The binder covers a patch of a DUF3892 domain-containing protein from a Betaproteobacteria bacterium, where strands and loops run beside a short helical stretch. This surface mixes acidic, polar and hydrophobic side chains. The binder is an antibody Fv.

Target sequence: MSARRIKAVRTRRLKGNEEVTHLGEGPGSGYRWLSVREVIRAIEAGERFYIEAGSESLLLSVQKASDGRKSLAVGFEPSAELLLTLPRDPG

Starting binder: VH: EVQLVESGGGLVQPGGSLRLSCAASGFDYSLSFFHWVRQSPGKGLEWVARILLLNGFTRYADSVKGRFTISADTSKNTAYLQMNSLRAEDTAIYYCSRKPLSLPYLRMYWGQGTLVTVSS VL: DIQMTQSPILLSASVGDRVTITCRASQDIYNYLAWYQQRTNGSPRLLIYSATSLQSGVPSRFSGSRSGTDFTLTISSLQPEDEADYYCQQFNSYPLTFGAGTKVEIK

Co-folded model of the target and the binder:
């Protein structure tokens, strides 16, 4: 089973902080957009996603907080902040 | 091999400012997190701030937010900690540490430290 | 914030003894834990990463283990050069936090 590459993100600003809302994948000139929630569900269903950061490929994983809330993490960094290294939606 | 050398510590009065430097060698700095960690007898080891060199993203401990600024100059392979509005409780040995982006493991490498003393 | 409760604060042992130091995390941190050694006048040195993995160049007498939120550093046969302070650190969430330390003394 091949891993799916995330190439771009959509974000929103909340009090000056940039937060990822969608992840873009796919070949060619356009992206298929998935919400963070959809990516979490796909990872839990056994799919693998990754990004390229510099010369490295870093897998996405799901973190679960003690209160049960789920979020994305990248590599072994305890946050999804590495997703902000990706290009934003041009439009 | 990775080497980290901290500098810029010294004696400063409360309310004063100081800028620490962390000169790094032996790796591609764009592929690293740089952290500042301090150590004092009263609070032990305390994480202060970090910067991701790839995109300049920063995080700070609550105790230093608004007073300290972490930055980097990739052309000089150097990270900085600008410390303003210094307080007695900021007195510590300040270590620069590096966490490579390319390693899947949660580990940090440390410099030798630089002493900051905040006292009247 | 995640509190790391480290014990004992002070441990006195003889050369050759098996030494055990523990850290308890205030919430689940999975395997996102490191152990450091700090000799007098030295900076921290990484011993164990990811809770159980031995850092390159660290003697094999050092080992790490995890049971839930309890983490253990073991020195199987204490040597004179192991006299130092030992710290755990969690990497599960910011702020990154450390245990208060364990001083290991040779009798």
């Amino acid at each position: 089973m091949s891993a799916r590459r995330i190439k771009a993100v959509r974000t929103r600003r909340l009090k000056g902080n940039e937060e990822v809302t969608h992840l873009g994948e796919g070949p060619g000139s356009g992206y298929r957009w998935l919400s963070v929630r959809e990516v979490i569900r796909a990872i839990e269903a056994g799919e693998r996603f990754y990004i390229e950061a510099g010369s490295e490929s870093l897998l996405l994983s799901v973190q679960k907080a003690s209160d049960g809330r789920k979020s994305l993490a990248v590599g072994f960094e305890p946050s999804a902040e590495l997703l902000l290294t990706l290009p934003r939606d041009p439009g | 091999e990775v080497q980290l050398v901290e500098s810029g510590g010294g004696l400063v009065q409360p309310g004063g400012s100081l800028r620490l430097s962390c000169a790094a060698s032996g790796f591609d700095y764009s592929l690293s997190f740089f952290h500042w960690v301090r150590q004092s007898p009263g609070k032990g080891l305390e994480w202060v701030a970090r910067i991701l060199l790839l995109n300049g993203f920063t995080r700070y401990a609550d105790s230093v937010k608004g007073r300290f600024t972490i930055s980097a100059d990739t052309s000089k392979n150097t990270a900085y900690l600008q410390m303003n509005s210094l307080r007695a409780e900021d007195t510590a040995i300040y270590y620069c540490s590096r966490k490579p982006l390319s390693l899947p493991y949660l580990r940090m490498y440390w410099g030798q430290g630089t002493l900051v003393t905040v006292s009247s | 914030d995640i509190q790391m409760t480290q014990s004992p604060i002070l441990l006195s042992a003889s050369v050759g003894d098996r030494v055990t130091i523990t850290c308890r995390a205030s919430q689940d941190i999975y395997n996102y834990l490191a152990w450091y050694q700090q000799r007098t006048n030295g900076s921290p040195r990484l011993l164990i990463y990811s809770a159980t993995s031995l850092q390159s160049g660290v003697p094999s007498r050092f080992s790490g283990s995890r049971s839930g939120t309890d983490f253990t550093l073991t020195i199987s046969s204490l040597q004179p050069e192991d006299e130092a302070d030992y710290y755990c650190q969690q990497f599960n969430s910011y702020p990154l936090t450390f245990g208060a330390g364990t001083k290991v003394e040779i009798k």

Numbering is sequential along each chain. H: and L: mark the binder's heavy and light chains, and residues without a prefix belong to the target. Nothing here is measured in a lab: the structures are predicted, and each effect is judged by a computed score for the interface. Every round edits the baseline, the best design so far. At first that is the starting binder, which the model cannot place on the target with confidence.

Round 1 changes H:Leu31 to Val and H:Phe33 to Tyr, and predicted binding is unchanged. These CDR-H1 edits shorten one side chain and add a hydroxyl to another. Neither design has a reliable pose, so there are no contacts to interpret, and the baseline stays.

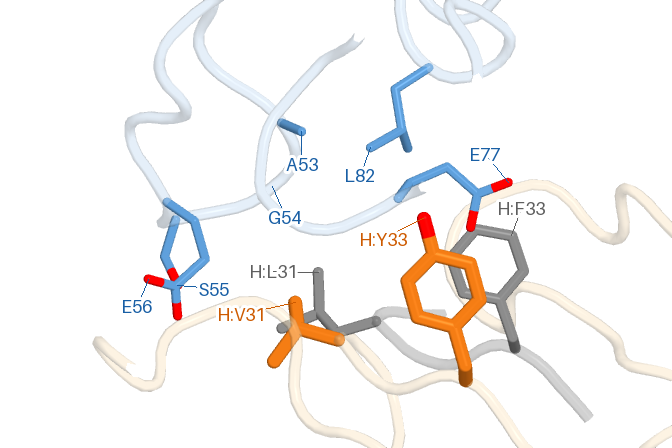
H:Leu31 to Val and H:Phe33 to Tyr near Ala53, Glu56, Glu77 and Leu82, with old side chains gray, new ones orange and target residues blue. These views use one predicted model apiece and draw its polar contacts as dashes; the text follows the consensus of the predictions, so the two can differ.

Round 2 combines H:Arg50 to Ala, H:Leu52 to Ile and L:Asn92 to Asp, and the variant underperforms in silico. Losing a positive charge while adding a negative one may suit an acidic patch poorly, but the pose remains too uncertain to tell. The edits are dropped.

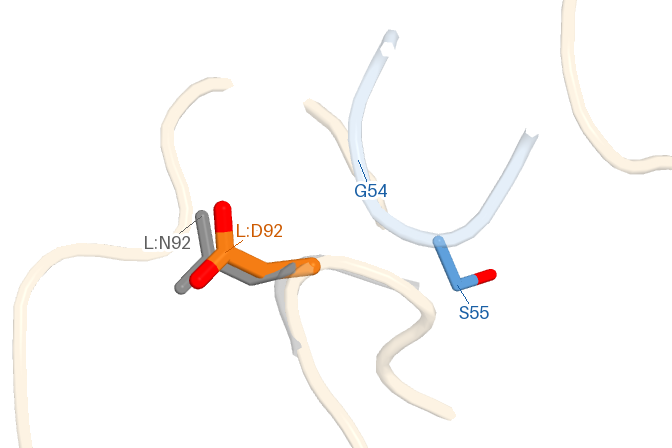
L:Asn92 to Asp near Gly54 and Ser55, with the old binder superimposed on the new pose.

In round 3, L:Tyr30 to Gln is predicted to bind better and becomes the baseline. A flexible amide replaces an aromatic ring in CDR-L1, and the binder now takes a definite position. The glutamine makes no consistent target contact, so the contacts do not explain the gain.

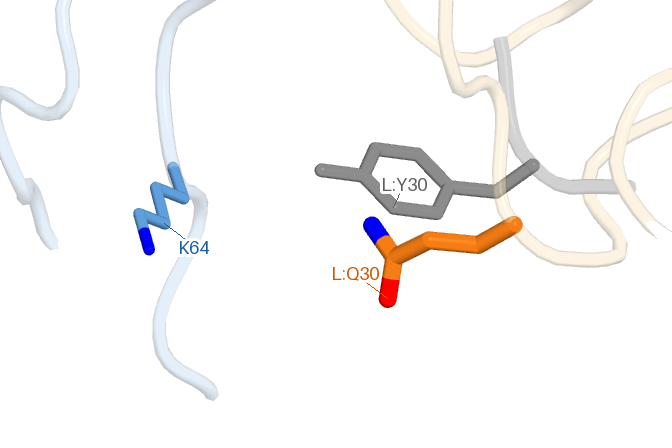
L:Tyr30 to Gln beside Lys64.

Round 4 pairs H:Leu31 to Val with L:Asn92 to His, and predicted binding is improved. The leucine lay against Gly54 and Glu56, whereas the valine only grazes that turn. In CDR-L3, histidine keeps the backbone hydrogen bond that asparagine made to Gln63. Elsewhere, H:Leu101 settles against Leu58 and L:Tyr32 against Gln63, so the benefit may be indirect. Both edits carry forward.

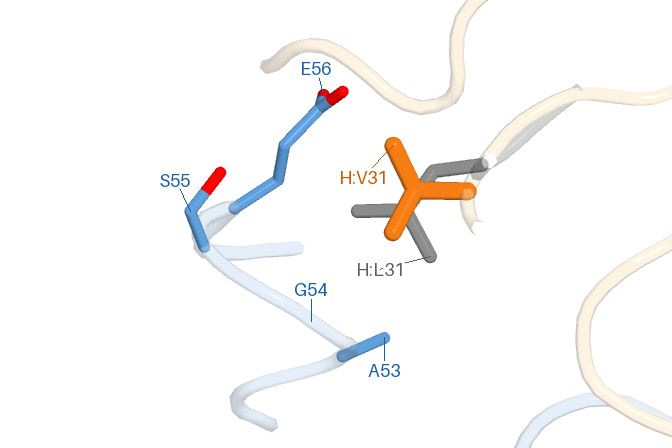
H:Leu31 to Val by Ala53, Gly54, Ser55 and Glu56.

Round 5 tries H:Asn55 to Ile, with no real difference by the score. This CDR-H2 position trades a faint contact with Thr85 for a faint one with Glu81, while H:Val31 gains packing on Ala53. The hydrophobic side chain seems to find little to bury itself against, and is not kept.

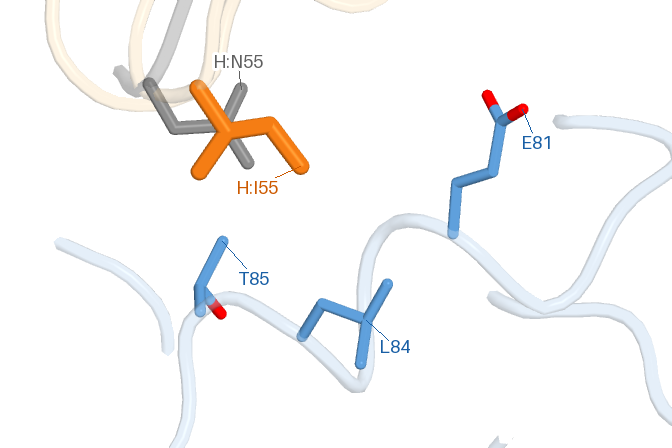
H:Asn55 to Ile near Glu81, Leu84 and Thr85.

Round 6 changes H:Phe57 to Ser and L:His92 to Asn, and the result is predicted to bind more weakly. In CDR-H2, ring packing on Leu84 gives way to a hydrogen bond with Glu81. The restored asparagine keeps the backbone bond to Gln63. Either edit could be responsible, and both are dropped.

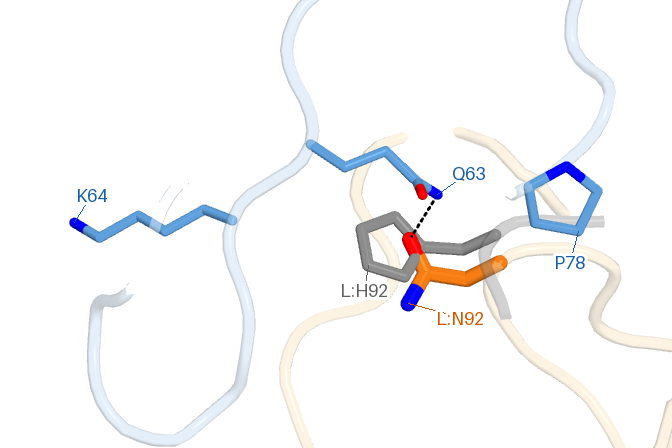
L:His92 to Asn beside Gln63, Lys64 and Pro78.

Round 7 brings H:Phe33 to Tyr, H:Lys99 to Glu and L:Ser50 to Asn, and predicted binding is sharply reduced. In the baseline, H:Phe33 rests on Glu77, H:Lys99 of CDR-H3 hydrogen-bonds to the Phe76 backbone, and L:Ser50 of CDR-L2 brushes Phe76. The variant has no dependable pose and is discarded. Charge reversal is a plausible cause, since glutamate cannot donate lysine's hydrogen bond and may be repelled by Glu77, but it is not tested alone.

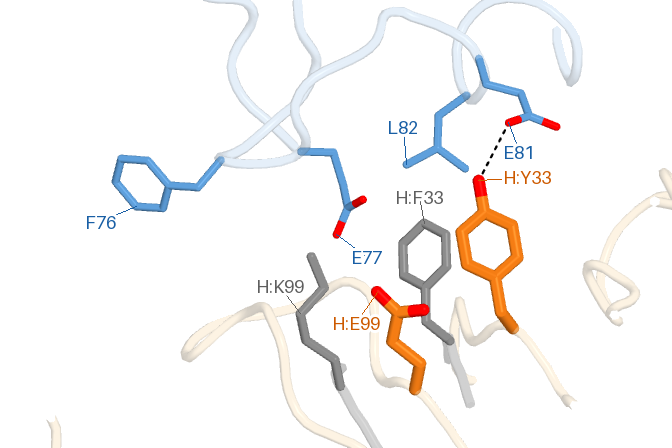
H:Phe33 to Tyr and H:Lys99 to Glu near Phe76, Glu77, Glu81 and Leu82.

Round 8's single edit, L:His92 to Thr, is inferior by the score. The bond to Gln63 survives, as a backbone interaction can, but L:Tyr32 no longer packs on that residue. Histidine stays, and its ring may fit here better than a small branched side chain.

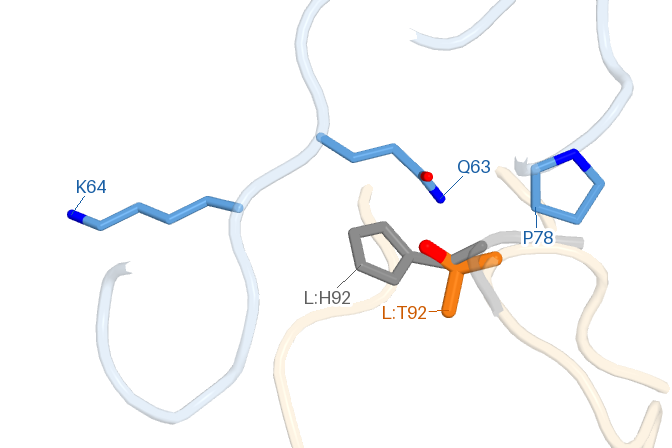
L:His92 to Thr near Gln63, Lys64 and Pro78.

With L:Tyr32 to Arg in round 9, predicted binding is unchanged. The CDR-L1 arginine hydrogen-bonds to Ser61 as tyrosine did, but gives up the packing on Gln63. That packing thus looks dispensable, so its loss may not fully explain round 8. The baseline stands.

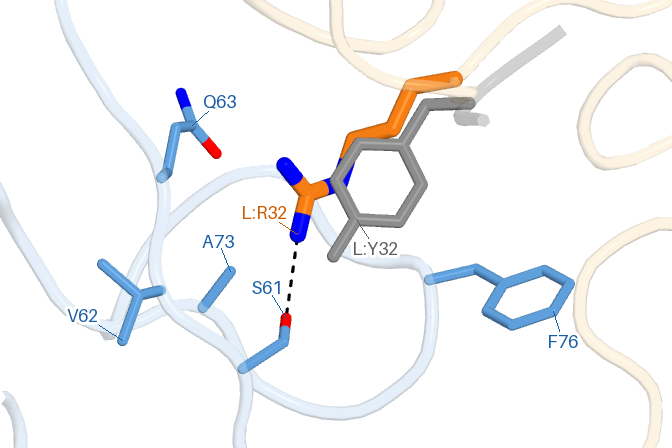
L:Tyr32 to Arg near Ser61, Gln63 and Phe76.

Round 10 makes the edits H:Arg50 to Lys, L:Ser50 to Thr and L:Tyr94 to Leu, which together are predicted to bind worse. Lysine preserves the CDR-H2 salt bridges to Glu77 and Glu81, and threonine skims Phe76 as serine did. In CDR-L3, leucine still meets Pro78 but loses tyrosine's hydrogen bond and packing with Glu77. That loss is the likeliest cause, though unproven, and none of the edits is kept.

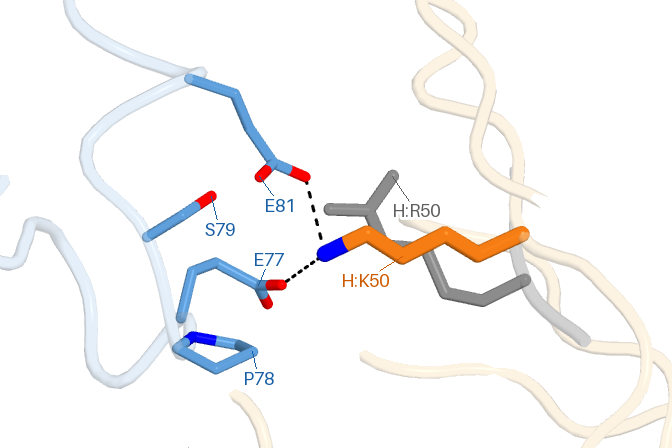
H:Arg50 to Lys beside Glu77, Pro78, Ser79 and Glu81.

In round 11, H:Leu106 to Ile scores level with the baseline. The CDR-H3 leucine had no lasting target contact, whereas isoleucine reaches Phe76, and H:Val31 packs on Ala53. Added contacts need not improve a prediction, and leucine remains.

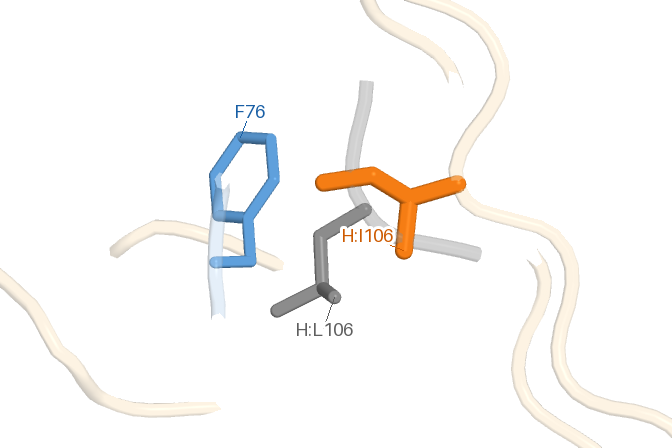
H:Leu106 to Ile next to Phe76.

Round 12 combines H:Phe33 to Tyr, H:Phe57 to Ser and L:Tyr32 to Arg, and outperforms the baseline in silico. Position H:33 eases from packing on Glu77 to light contact with Phe76 and Glu77, and H:57 leaves Leu84 to graze Glu81. The arginine retains both the Ser61 bond and the Gln63 packing. Meanwhile H:Leu101 forms a backbone-to-backbone hydrogen bond with Phe76, and H:Leu103 packs on that residue, suggesting a better-seated CDR-H3. All three edits carry forward. Each appeared earlier in a round without a gain, so context seems to matter.

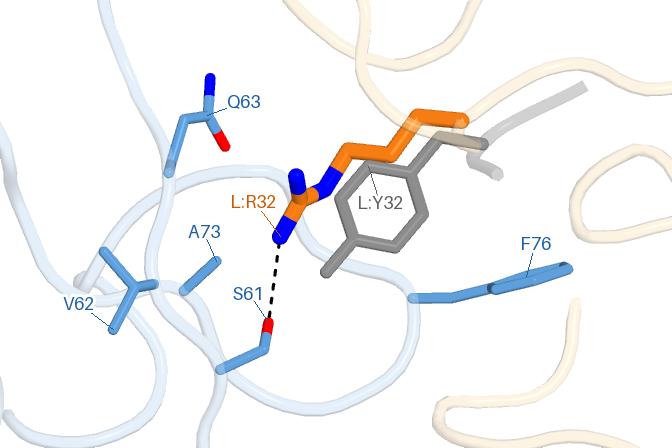
L:Tyr32 to Arg with Ser61, Val62, Gln63, Ala73 and Phe76.

Round 13 tests H:Pro104 to Leu, and predicted binding holds steady. Neither side chain engages the target consistently, and releasing proline's constraint on CDR-H3 brings no evident benefit. Proline stays.

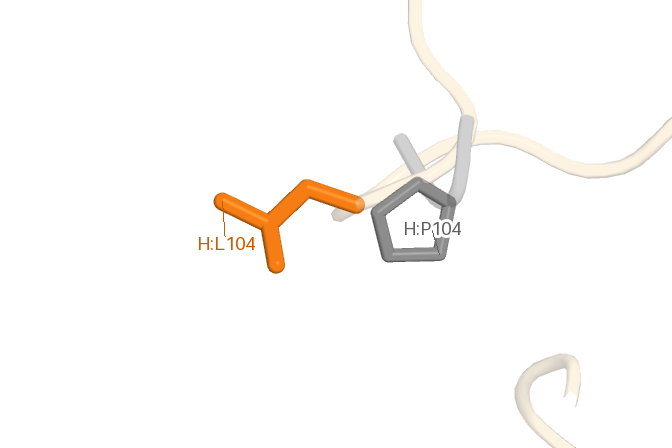
H:Pro104 to Leu, with no target residue close enough to draw.

Round 14 introduces H:Tyr29 to Lys, H:Asn55 to Ile and H:Leu103 to Phe, and the design is predicted to bind more tightly. Position H:29 in CDR-H1 makes no regular contact either way. Isoleucine packs on Glu81 and Thr85, which asparagine only brushed, while H:103 trades packing on Phe76 for a slight touch of Ser57. H:Leu52 also closes on Glu77, and H:Leu54 on Ala53. A snugger CDR-H2 may account for the gain, although the isoleucine was neutral alone in round 5. This becomes the baseline.

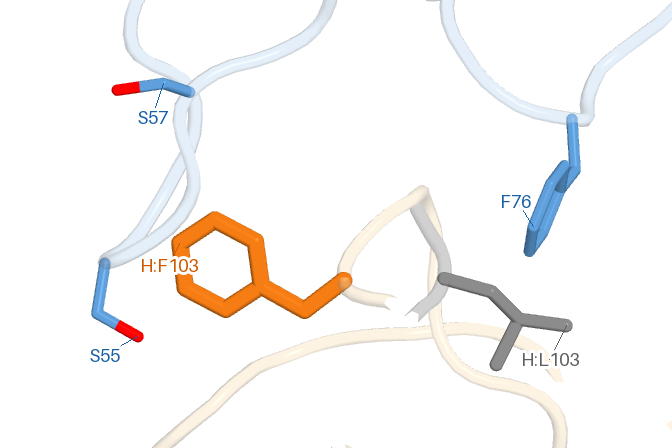
H:Leu103 to Phe near Ser55, Ser57 and Phe76.

Round 15 changes H:Leu52 to Ser, H:Pro104 to Leu and L:Phe91 to Arg, and predicted binding is reduced. Serine largely forfeits leucine's packing on Glu77, Glu81 and Leu82, and H:104 remains out of contact. In CDR-L3, where phenylalanine grazed Pro78, arginine forms a salt bridge with Glu77, and H:Tyr33 also engages Glu77 and Glu81. However, H:Arg50 loses its bridge to Glu77, H:Arg59 its bridge to Glu81, and H:Leu54 its packing on Ala53. The new contacts appear to come at the expense of existing ones, and the edits are dropped.

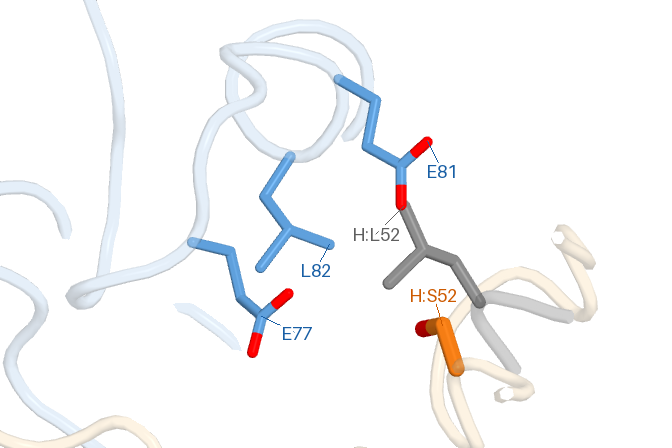
H:Leu52 to Ser beside Glu77, Glu81 and Leu82.

Round 16, with H:Arg50 to Ile, H:Leu52 to Arg and H:Phe103 to Arg, is far inferior by the score. The edits remove the arginine bridging Glu77 and Glu81, put a charge where leucine packed on those residues and Leu82, and add another where phenylalanine skimmed Ser57. The model can no longer place the binder reliably, and the baseline stays. Positive charge nearby apparently cannot stand in for the original arrangement.

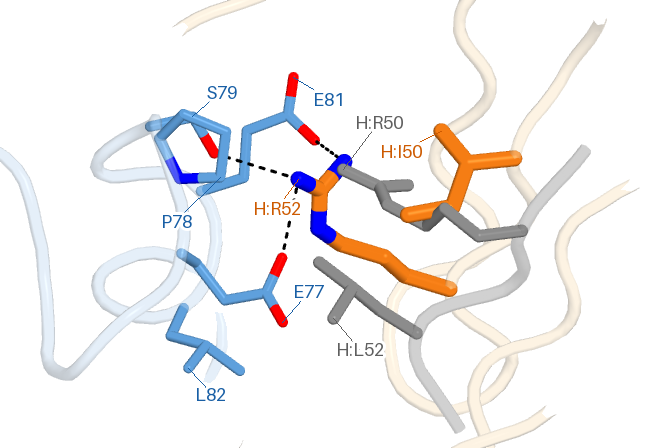
H:Arg50 to Ile and H:Leu52 to Arg near Glu77, Pro78, Glu81 and Leu82.

Round 17 applies H:Tyr33 to Phe, H:Pro100 to Asp and L:Arg32 to Tyr, leaving predicted binding about the same. Phenylalanine regains packing on Glu77, while the CDR-H3 aspartate loses proline's faint contacts with Glu56 and Phe76. Tyrosine replaces arginine's hydrogen bonds to Ser61 and Gln63 with glancing contacts. Packing also shifts from Glu77 and Glu81 toward Leu82 and Leu84 at other heavy-chain positions. Gains and losses may cancel, and nothing is kept.

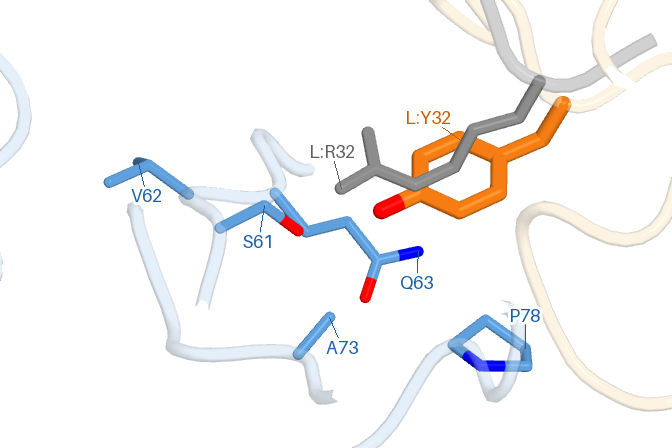
L:Arg32 to Tyr near Ser61, Gln63, Ala73 and Pro78.

In round 18, H:Tyr33 to Thr is superior by the score and is kept. Tyrosine lightly touched Phe76 and Glu77, and threonine just brushes Glu77. H:Leu52 loses its Glu77 packing, but H:Val31 gains a backbone hydrogen bond to Glu56 and packs on Leu82, and H:Lys99 bonds to the Phe76 backbone. Removing the ring may give these neighbors room to settle.

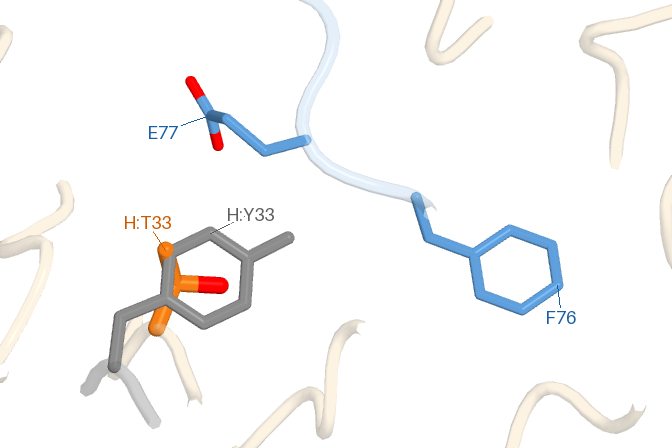
H:Tyr33 to Thr beside Phe76 and Glu77.

The round 18 design is the best overall, with a confidently modelled interface and far better predicted binding than the start. It carries H:Lys29, H:Val31, H:Thr33, H:Ile55, H:Ser57, H:Phe103, L:Gln30, L:Arg32 and L:His92.

Final binder: VH: EVQLVESGGGLVQPGGSLRLSCAASGFDKSVSTFHWVRQSPGKGLEWVARILLLIGSTRYADSVKGRFTISADTSKNTAYLQMNSLRAEDTAIYYCSRKPLSFPYLRMYWGQGTLVTVSS VL: DIQMTQSPILLSASVGDRVTITCRASQDIQNRLAWYQQRTNGSPRLLIYSATSLQSGVPSRFSGSRSGTDFTLTISSLQPEDEADYYCQQFHSYPLTFGAGTKVEIK

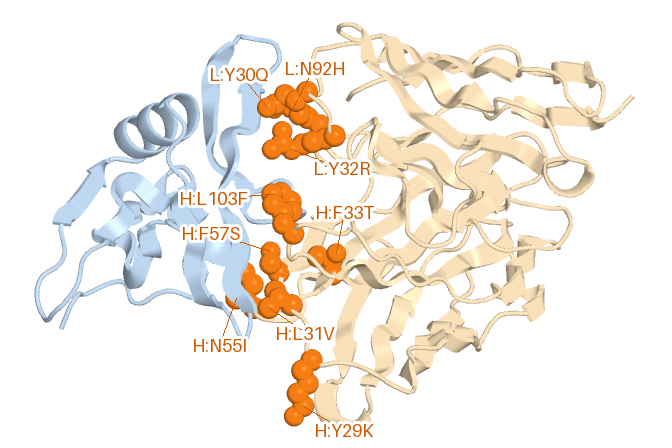
The whole final complex, with the target pale blue, the binder pale orange and side chains that differ from the start as orange spheres.

Against this target, the predictions favor positive charges and hydrogen-bond donors positioned at Glu77 and Glu81. H:Arg50 bridges both, H:Arg59 and H:Ser57 meet Glu81, and L:Tyr94 bonds to Glu77 while covering Pro78. Beside them, the patch of Ala53, Leu58, Leu82 and Thr85 suits the aliphatic side chains of H:Val31, H:Leu52, H:Leu54 and H:Ile55, with a small threonine preferred to tyrosine at H:33.

At Phe76, the favored design supplies both packing and hydrogen bonds. H:Leu101, H:Phe103, H:Leu106 and the framework residue L:Tyr49 surround it, while H:Lys99 and the H:Leu101 backbone bond to its main chain. Polar partners serve the strands: H:Ser102 for Glu56, and L:Gln30, L:Arg32 and L:His92 for Ser61 through Lys64.

The predictions argue against threonine at L:92. Less certainly, since these edits came in groups, they also discourage replacing H:Arg50, reversing the charge at H:99, making H:52 polar or charged, and giving up the tyrosine at L:94.